A binder for this site has to satisfy several kinds of chemistry at once. The target, a peptidase C39-like domain-containing protein from Halomonas, presents hydrophobic side chains, exposed backbone and positive charges, much of it on loops. Hydrophobic groups need a close fit, while polar groups that give up water need a partner in return.

The target sequence is: MNVPYYAQWETPSMIKDFLSKDAAPSQDPNWENSGAPSPEAYEKWSGHICGMACLKMALAYYTGTTFSLFHILNLAIQYGAYKESSGNIAGMIYAPAVNMLQQEFNITSKVLAPIAIDDVQQQWNDSRLFIASVHPSIRQTDTSPPARGGHLVLVTNITSKEITFHNPSGSDPASQINVTLEHHDFNRFFAQRGILLTG

The starting design, a helical minibinder of 83 residues, is: MSVKEIDEEELKEAIYGVKNPIERMYKIFEFVAERVAERVESPGEVELFEPQLERIAKRFGVEYDDLLNYVENFVEIYFRNNR

Structure prediction before any mutation:
């Protein structure tokens, strides 16, 4: 599967430091590549836009065009998939995101909720991608998550044994790119909802 | 304290005349999430509202799965920030 990796931060090697707050996202030397209008805007949004990173990867795969995070985000806000008010950011809202994908990019998708990963597998083929709602602790697979959801990853392959995904907030290459878990381990983090992309 | 239902007539009044569908959706989500957060003692208690959330989604023409997801996330943040 040749799905390119794009993180929600533009310098993936700094993600560990952003997550631990040892560095601020405004210190990311590549913040401008996101299309953000300022380092302040980049810092405000980048931790909230795992869904935009998933869409950036998916759009690159389906269209061959790499769209910046803030290009996609601006459309997502226009469609109601994200909203900011009084410093609070809400999103991603799935139905508006599905509508945006169709209208702006001619990409067909649908919300699957509730859904078991085995049922996503039954619909799986080489053209499918699945944006899965998971707990962010999936970054460290030996943990027990305290809740379901709160983060989005891009599932790029599902076999009878394993799930392969890109994690936009992985802290190192092993937790970022082509992360592979058995169904049992993936299911501990999976919120049983997401967006199936058909192209 | 027993679970007090969300006042759907108050919601209807709060969104009266809102024509933009995106604005209307978020006003519904925010109204509902705030009231659920006020009525629960932990994020796990959001499930007590699921039957009403499904009714609200149907009555006001929003997607139940999006409403539930919004409310769950809102309440989680609410308790994390107010612990």

All structures here are computer models, and every binding outcome is predicted from them, not measured. Each round makes a replacement in the parent, meaning the best design so far, and compares the two.

## Round 1: M25->I

Is complex formation predicted to be favoured or disfavoured by M25->I? Strongly disfavoured. In the parent, M25 on the binder's second helix lies against target I93 and P96. With isoleucine, the model finds no reliable placement for the binder. Both residues are hydrophobic, so shape is the likely issue: isoleucine is shorter and branches next to the backbone, whereas methionine can bend to fit.

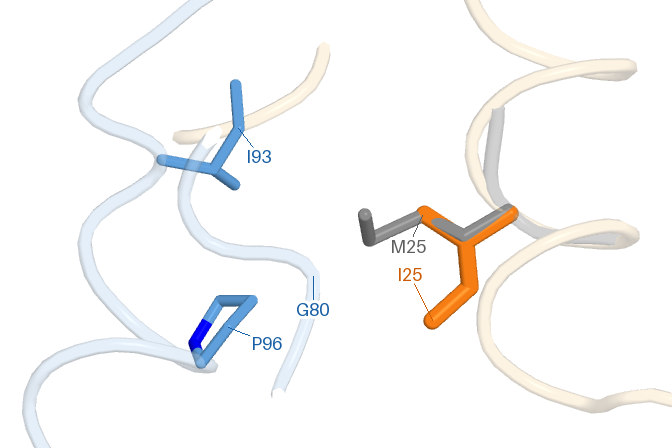
M25->I laid onto the parent's pose near target G80, I93 and P96, with the old side chain gray, the new one orange and target residues blue. Only one of the repeated predictions is pictured each time, with dashes for its possible hydrogen bonds; some don't hold up in repeat predictions, and the text doesn't count them.

## Round 2: D66->I

Does D66->I reduce predicted binding? Yes, it reduces it sharply. D66, on the binder's fourth helix, touches target I93 and Y94 and hydrogen bonds to the backbone of Y94 and A95. The variant has no trustworthy pose. Isoleucine's side chain cannot accept hydrogen bonds, so it would probably leave that stretch of target backbone covered but unpaired.

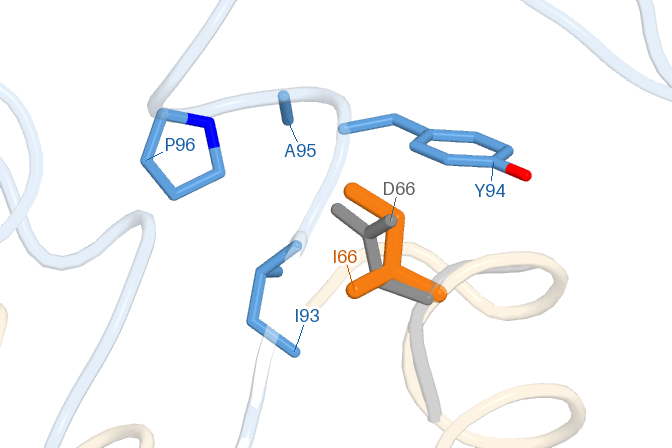
D66->I laid onto the parent's pose beside target I93, Y94, A95 and P96.

## Round 3: F29->M

In which direction does F29->M push predicted binding? Downward. F29, on the binder's second helix, rests on target I93, and methionine still reaches it. The contacts alone do not explain the decline, though a broad, rigid ring may cover I93 better than a flexible chain does.

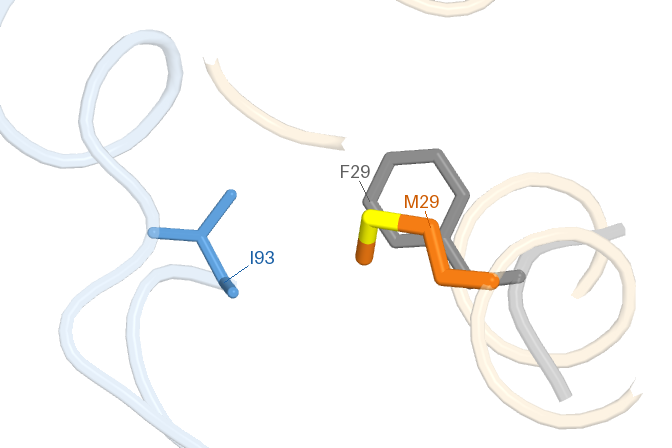
F29->M next to target I93.

## Round 4: E63->G

In the model, does E63->G tighten or loosen the complex? It loosens it. E63, in a binder loop, only grazes target A95, and glycine makes no lasting contact. So small a loss may not be the whole cause. Glycine also frees the backbone, which could unsettle the loop shortly before the binder's D66.

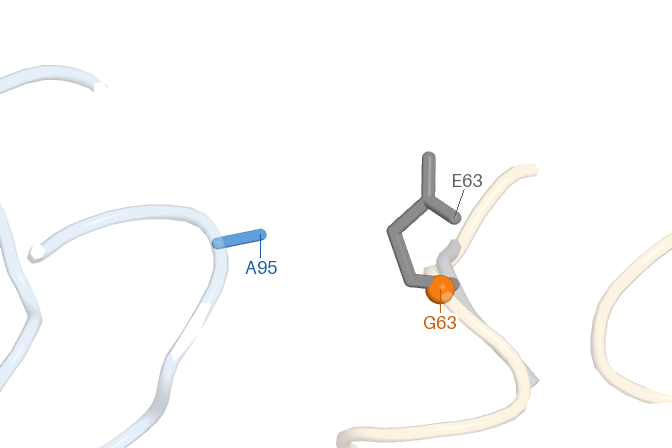
E63->G near target A95.

## Round 5: Y26->R

Compared with the parent, does the Y26->R version have better predicted binding? No, it declines steeply. Y26, on the binder's second helix, nestles against target G80, K83 and I93 and hydrogen bonds to the backbone of G80. Arginine leaves the model without a dependable pose. It removes the aromatic ring and would bring a positive charge near target K83, and either change could hurt.

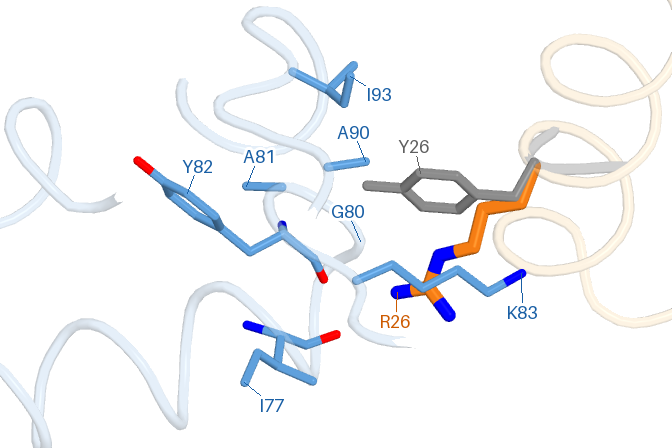
Y26->R laid onto the parent's pose among target I77, G80, A81, Y82, K83, A90 and I93.

## Round 6: Y26->F

Does Y26->F undermine the parent's predicted binding? No, it keeps pace. Phenylalanine lacks the hydroxyl and loses the hydrogen bond to target G80, yet its ring still meets G80, K83 and I93. This suggests that the ring does most of the work. With no clear gain, the parent keeps its tyrosine.

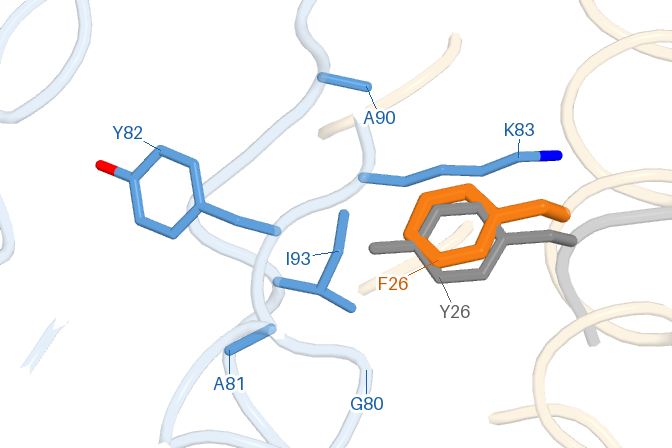
Y26->F among target G80, A81, Y82, K83, A90 and I93.

## Round 7: E72->Q

Does the model favour or disfavour complex formation after E72->Q? It disfavours it. E72, on the binder's fourth helix, forms a salt bridge with target R193. Glutamine is similar in size but neutral, and keeps no stable contact with the target. Binder E63 now leans on target A95, but this apparently does not make up for the lost charge pair.

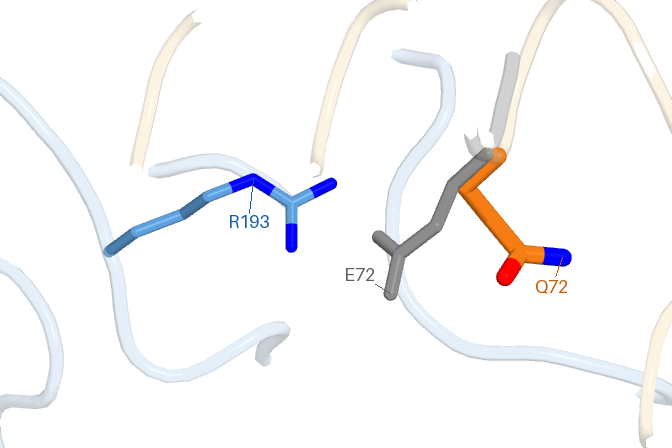
E72->Q near target R193.

## Round 8: I22->L

Does I22->L reduce binding in the model? Yes, it does. I22, on the binder's second helix, sits against target Y79 and G80. Leucine keeps the contact with G80 but loses Y79. The two side chains are isomers, so the position of the branch seems to decide whether the target's ring is reached.

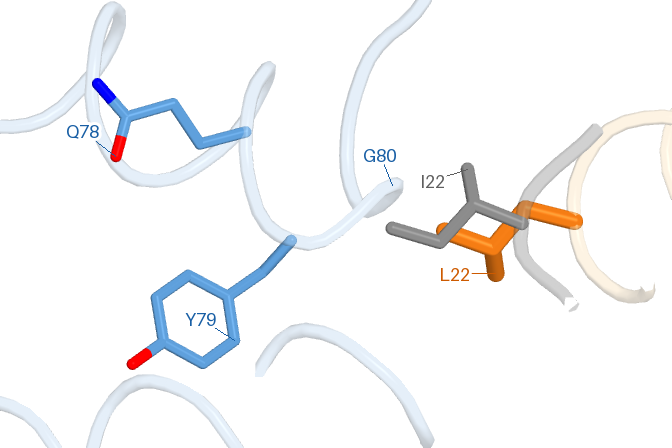
I22->L beside target Q78, Y79 and G80.

## Round 9: Y26->Q

Which way does Y26->Q push predicted binding? Downward, and the binder's placement becomes uncertain. Glutamine can form hydrogen bonds but offers no ring to lay against target G80, K83 and I93. Taken with arginine and phenylalanine, it points to a need for an aromatic surface at binder position 26.

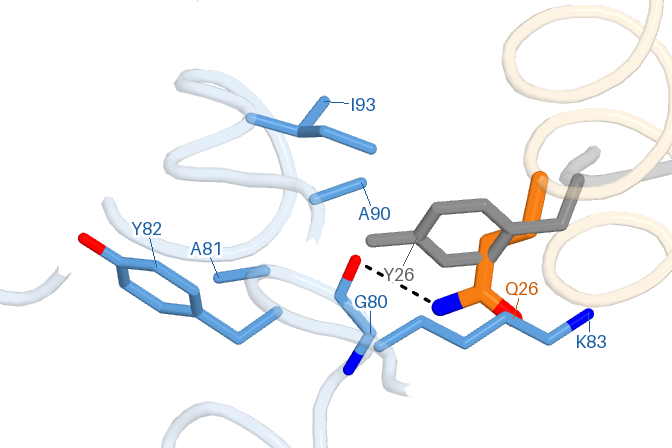
Y26->Q among target G80, A81, Y82, K83, A90 and I93.

## Round 10: D65->Y

Does D65->Y tighten or loosen the modelled complex? It tightens it. D65, on the binder's fourth helix, touches only target A113, while tyrosine covers both A113 and P114. These nonpolar loop residues offer nothing to a charged side chain, and aromatic rings often stack well on proline, which plausibly explains the gain. This variant becomes the parent.

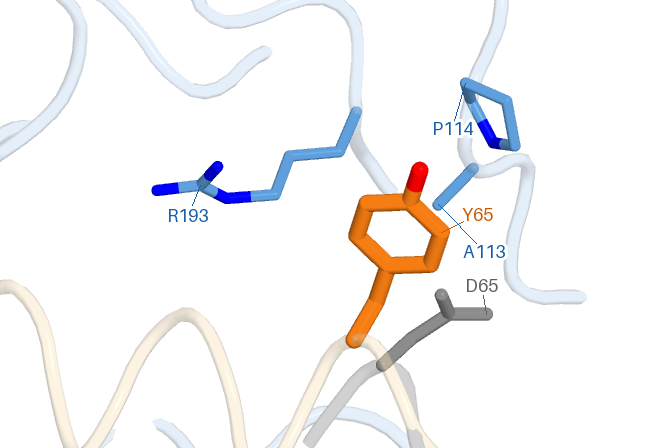
D65->Y with target A113, P114 and R193.

## Round 11: N69->S

Against the parent, does the N69->S version have better predicted binding? Yes, it improves. N69, on the binder's fourth helix, contacts target R193 and hydrogen bonds to it, whereas serine only brushes it. Elsewhere, binder E50 on the third helix and binder E72 both gain salt bridges to target R148. The smaller residue may let the surfaces settle so that these charges meet, outweighing the lost hydrogen bond. S69 joins Y65 in the parent.

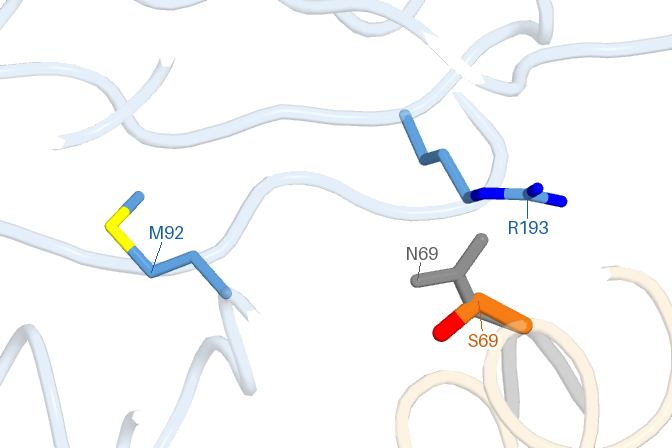
N69->S near target M92 and R193.

## Round 12: E72->D

Does E72->D undermine what the parent achieves in the model? No, it builds on it, and predicted binding improves. Aspartate keeps both of glutamate's salt bridges, to target R148 and R193, and binder D66 gains a contact with target A95. A shorter side chain may hold the same charge with less freedom to lose, or allow a closer fit. D72 is carried forward.

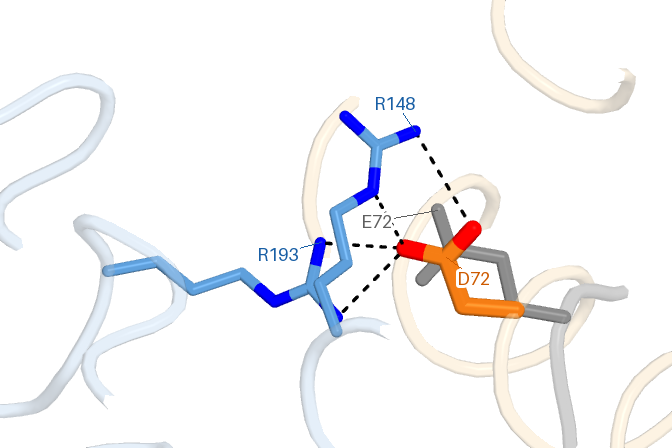
E72->D with target R148 and R193.

## Round 13: D72->N

Is complex formation expected to be favoured or disfavoured by D72->N? Heavily disfavoured. Asparagine has nearly the shape of aspartate but no charge, and the salt bridges to target R148 and R193 both vanish. Binder E50 also loses target R148, and binder D66 loses its side-on contact with target A95. As with glutamine earlier, an amide fails to stand in for an acid, implying that the negative charge is what matters.

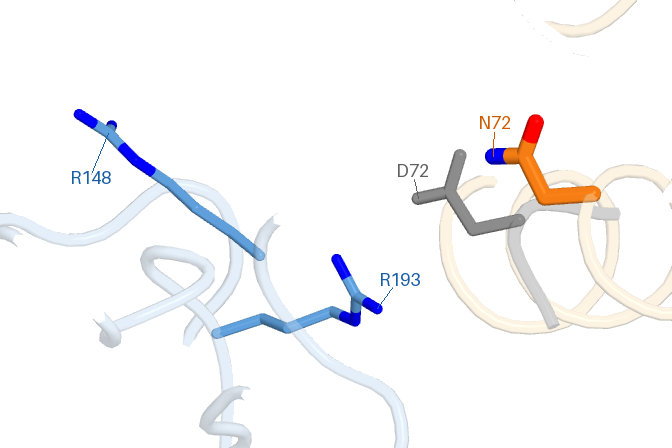
D72->N with target R148 and R193.

## Round 14: Y16->E

Does Y16->E reduce predicted binding? No, binding holds. Position 16 lies in a binder loop, and neither residue makes lasting contact with the target, which probably explains why so large a chemical change matters so little. The parent is retained.

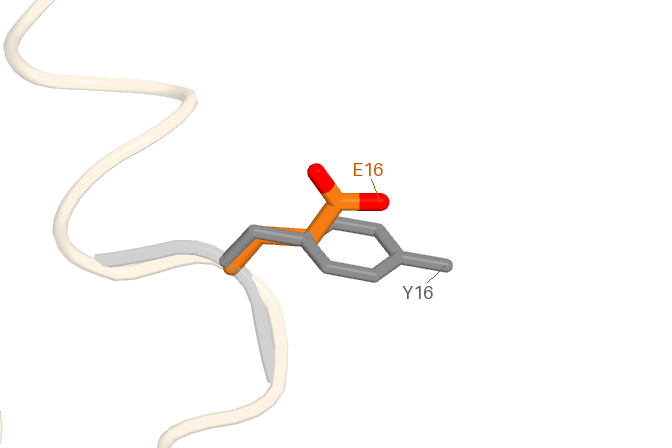
Y16->E, with no target residue close enough to be drawn.

## Round 15: E41->K

In which direction does E41->K move predicted binding? Neither; it stays about level. This binder loop position has no stable target contact before or after the charge is reversed. Charge appears to count where it has a partner, and this one has none on the target. The parent keeps E41.

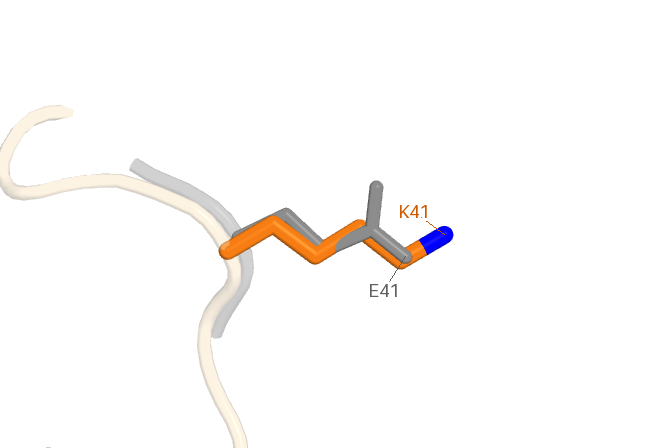
E41->K, with no target residue close enough to be drawn.

## Round 16: V46->W

Is the modelled complex tightened or loosened by V46->W? It is greatly loosened. V46, on the binder's third helix, just skims target R148. Tryptophan makes no lasting target contact, and binder E50 and D72 both lose their salt bridges to R148. The bulky ring probably displaces that arginine or shifts the helices that meet it.

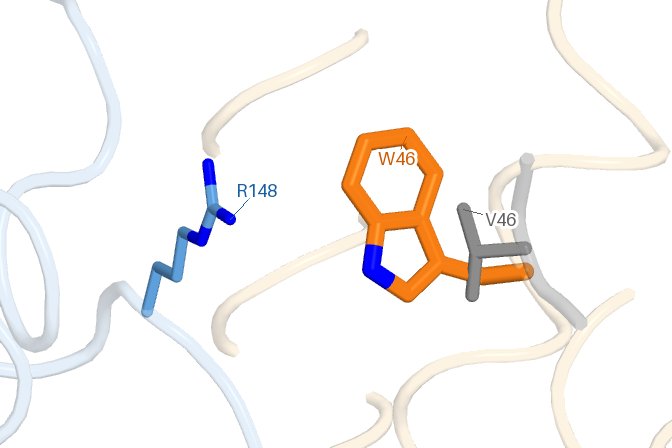
V46->W near target R148.

## What the target wants

The best design is the parent from round 12, carrying D65->Y + N69->S + E72->D. Its predicted binding is far better than that of the start, and its interface is modelled with confidence.

Its sequence is: MSVKEIDEEELKEAIYGVKNPIERMYKIFEFVAERVAERVESPGEVELFEPQLERIAKRFGVEYYDLLSYVDNFVEIYFRNNR

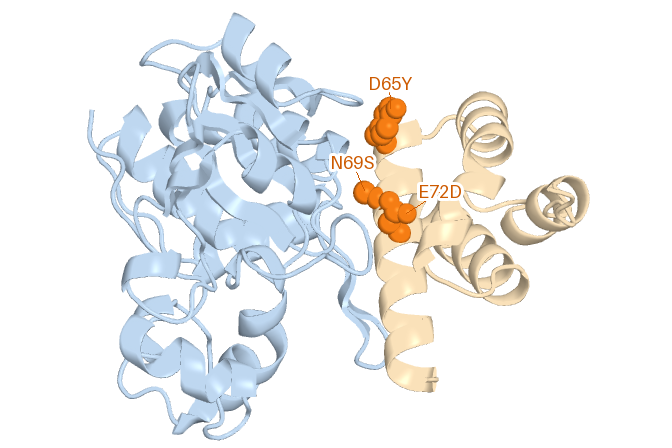
The whole final complex, with the target pale blue, the binder pale orange and the side chains that differ from the start as orange spheres.

On the binder's second helix, the predictions favour closely fitted hydrophobic residues: I22 against target Y79 and G80, M25 against I93 and P96, an aromatic ring at 26 against G80, K83 and I93, and F29 against I93. On the fourth helix, they favour tyrosine at 65 over target A113 and P114, and aspartate at 66 to pair with the backbone of target Y94 and A95. A small serine suits position 69, where it finally rests against target Y94 and R193. Position 72 needs an acid, preferably aspartate, to engage target R148 and R193, with binder E50 also holding R148.

Other contacts appear in the final model but are not tested by replacement. Binder E30 pairs with target K83, and binder Y70 rests on target A90. Binder N73 hydrogen bonds to the backbone of target G150, while binder E76 hydrogen bonds to target H135 and touches A147.

The predictions argue against reshaping the fitted hydrophobic side chains, removing the ring at binder position 26, making 66 hydrophobic or neutralising 72. They also discourage glycine at 63 and a bulky residue at 46. Binder loop positions 16 and 41 tolerate the replacements tried but gain nothing from them.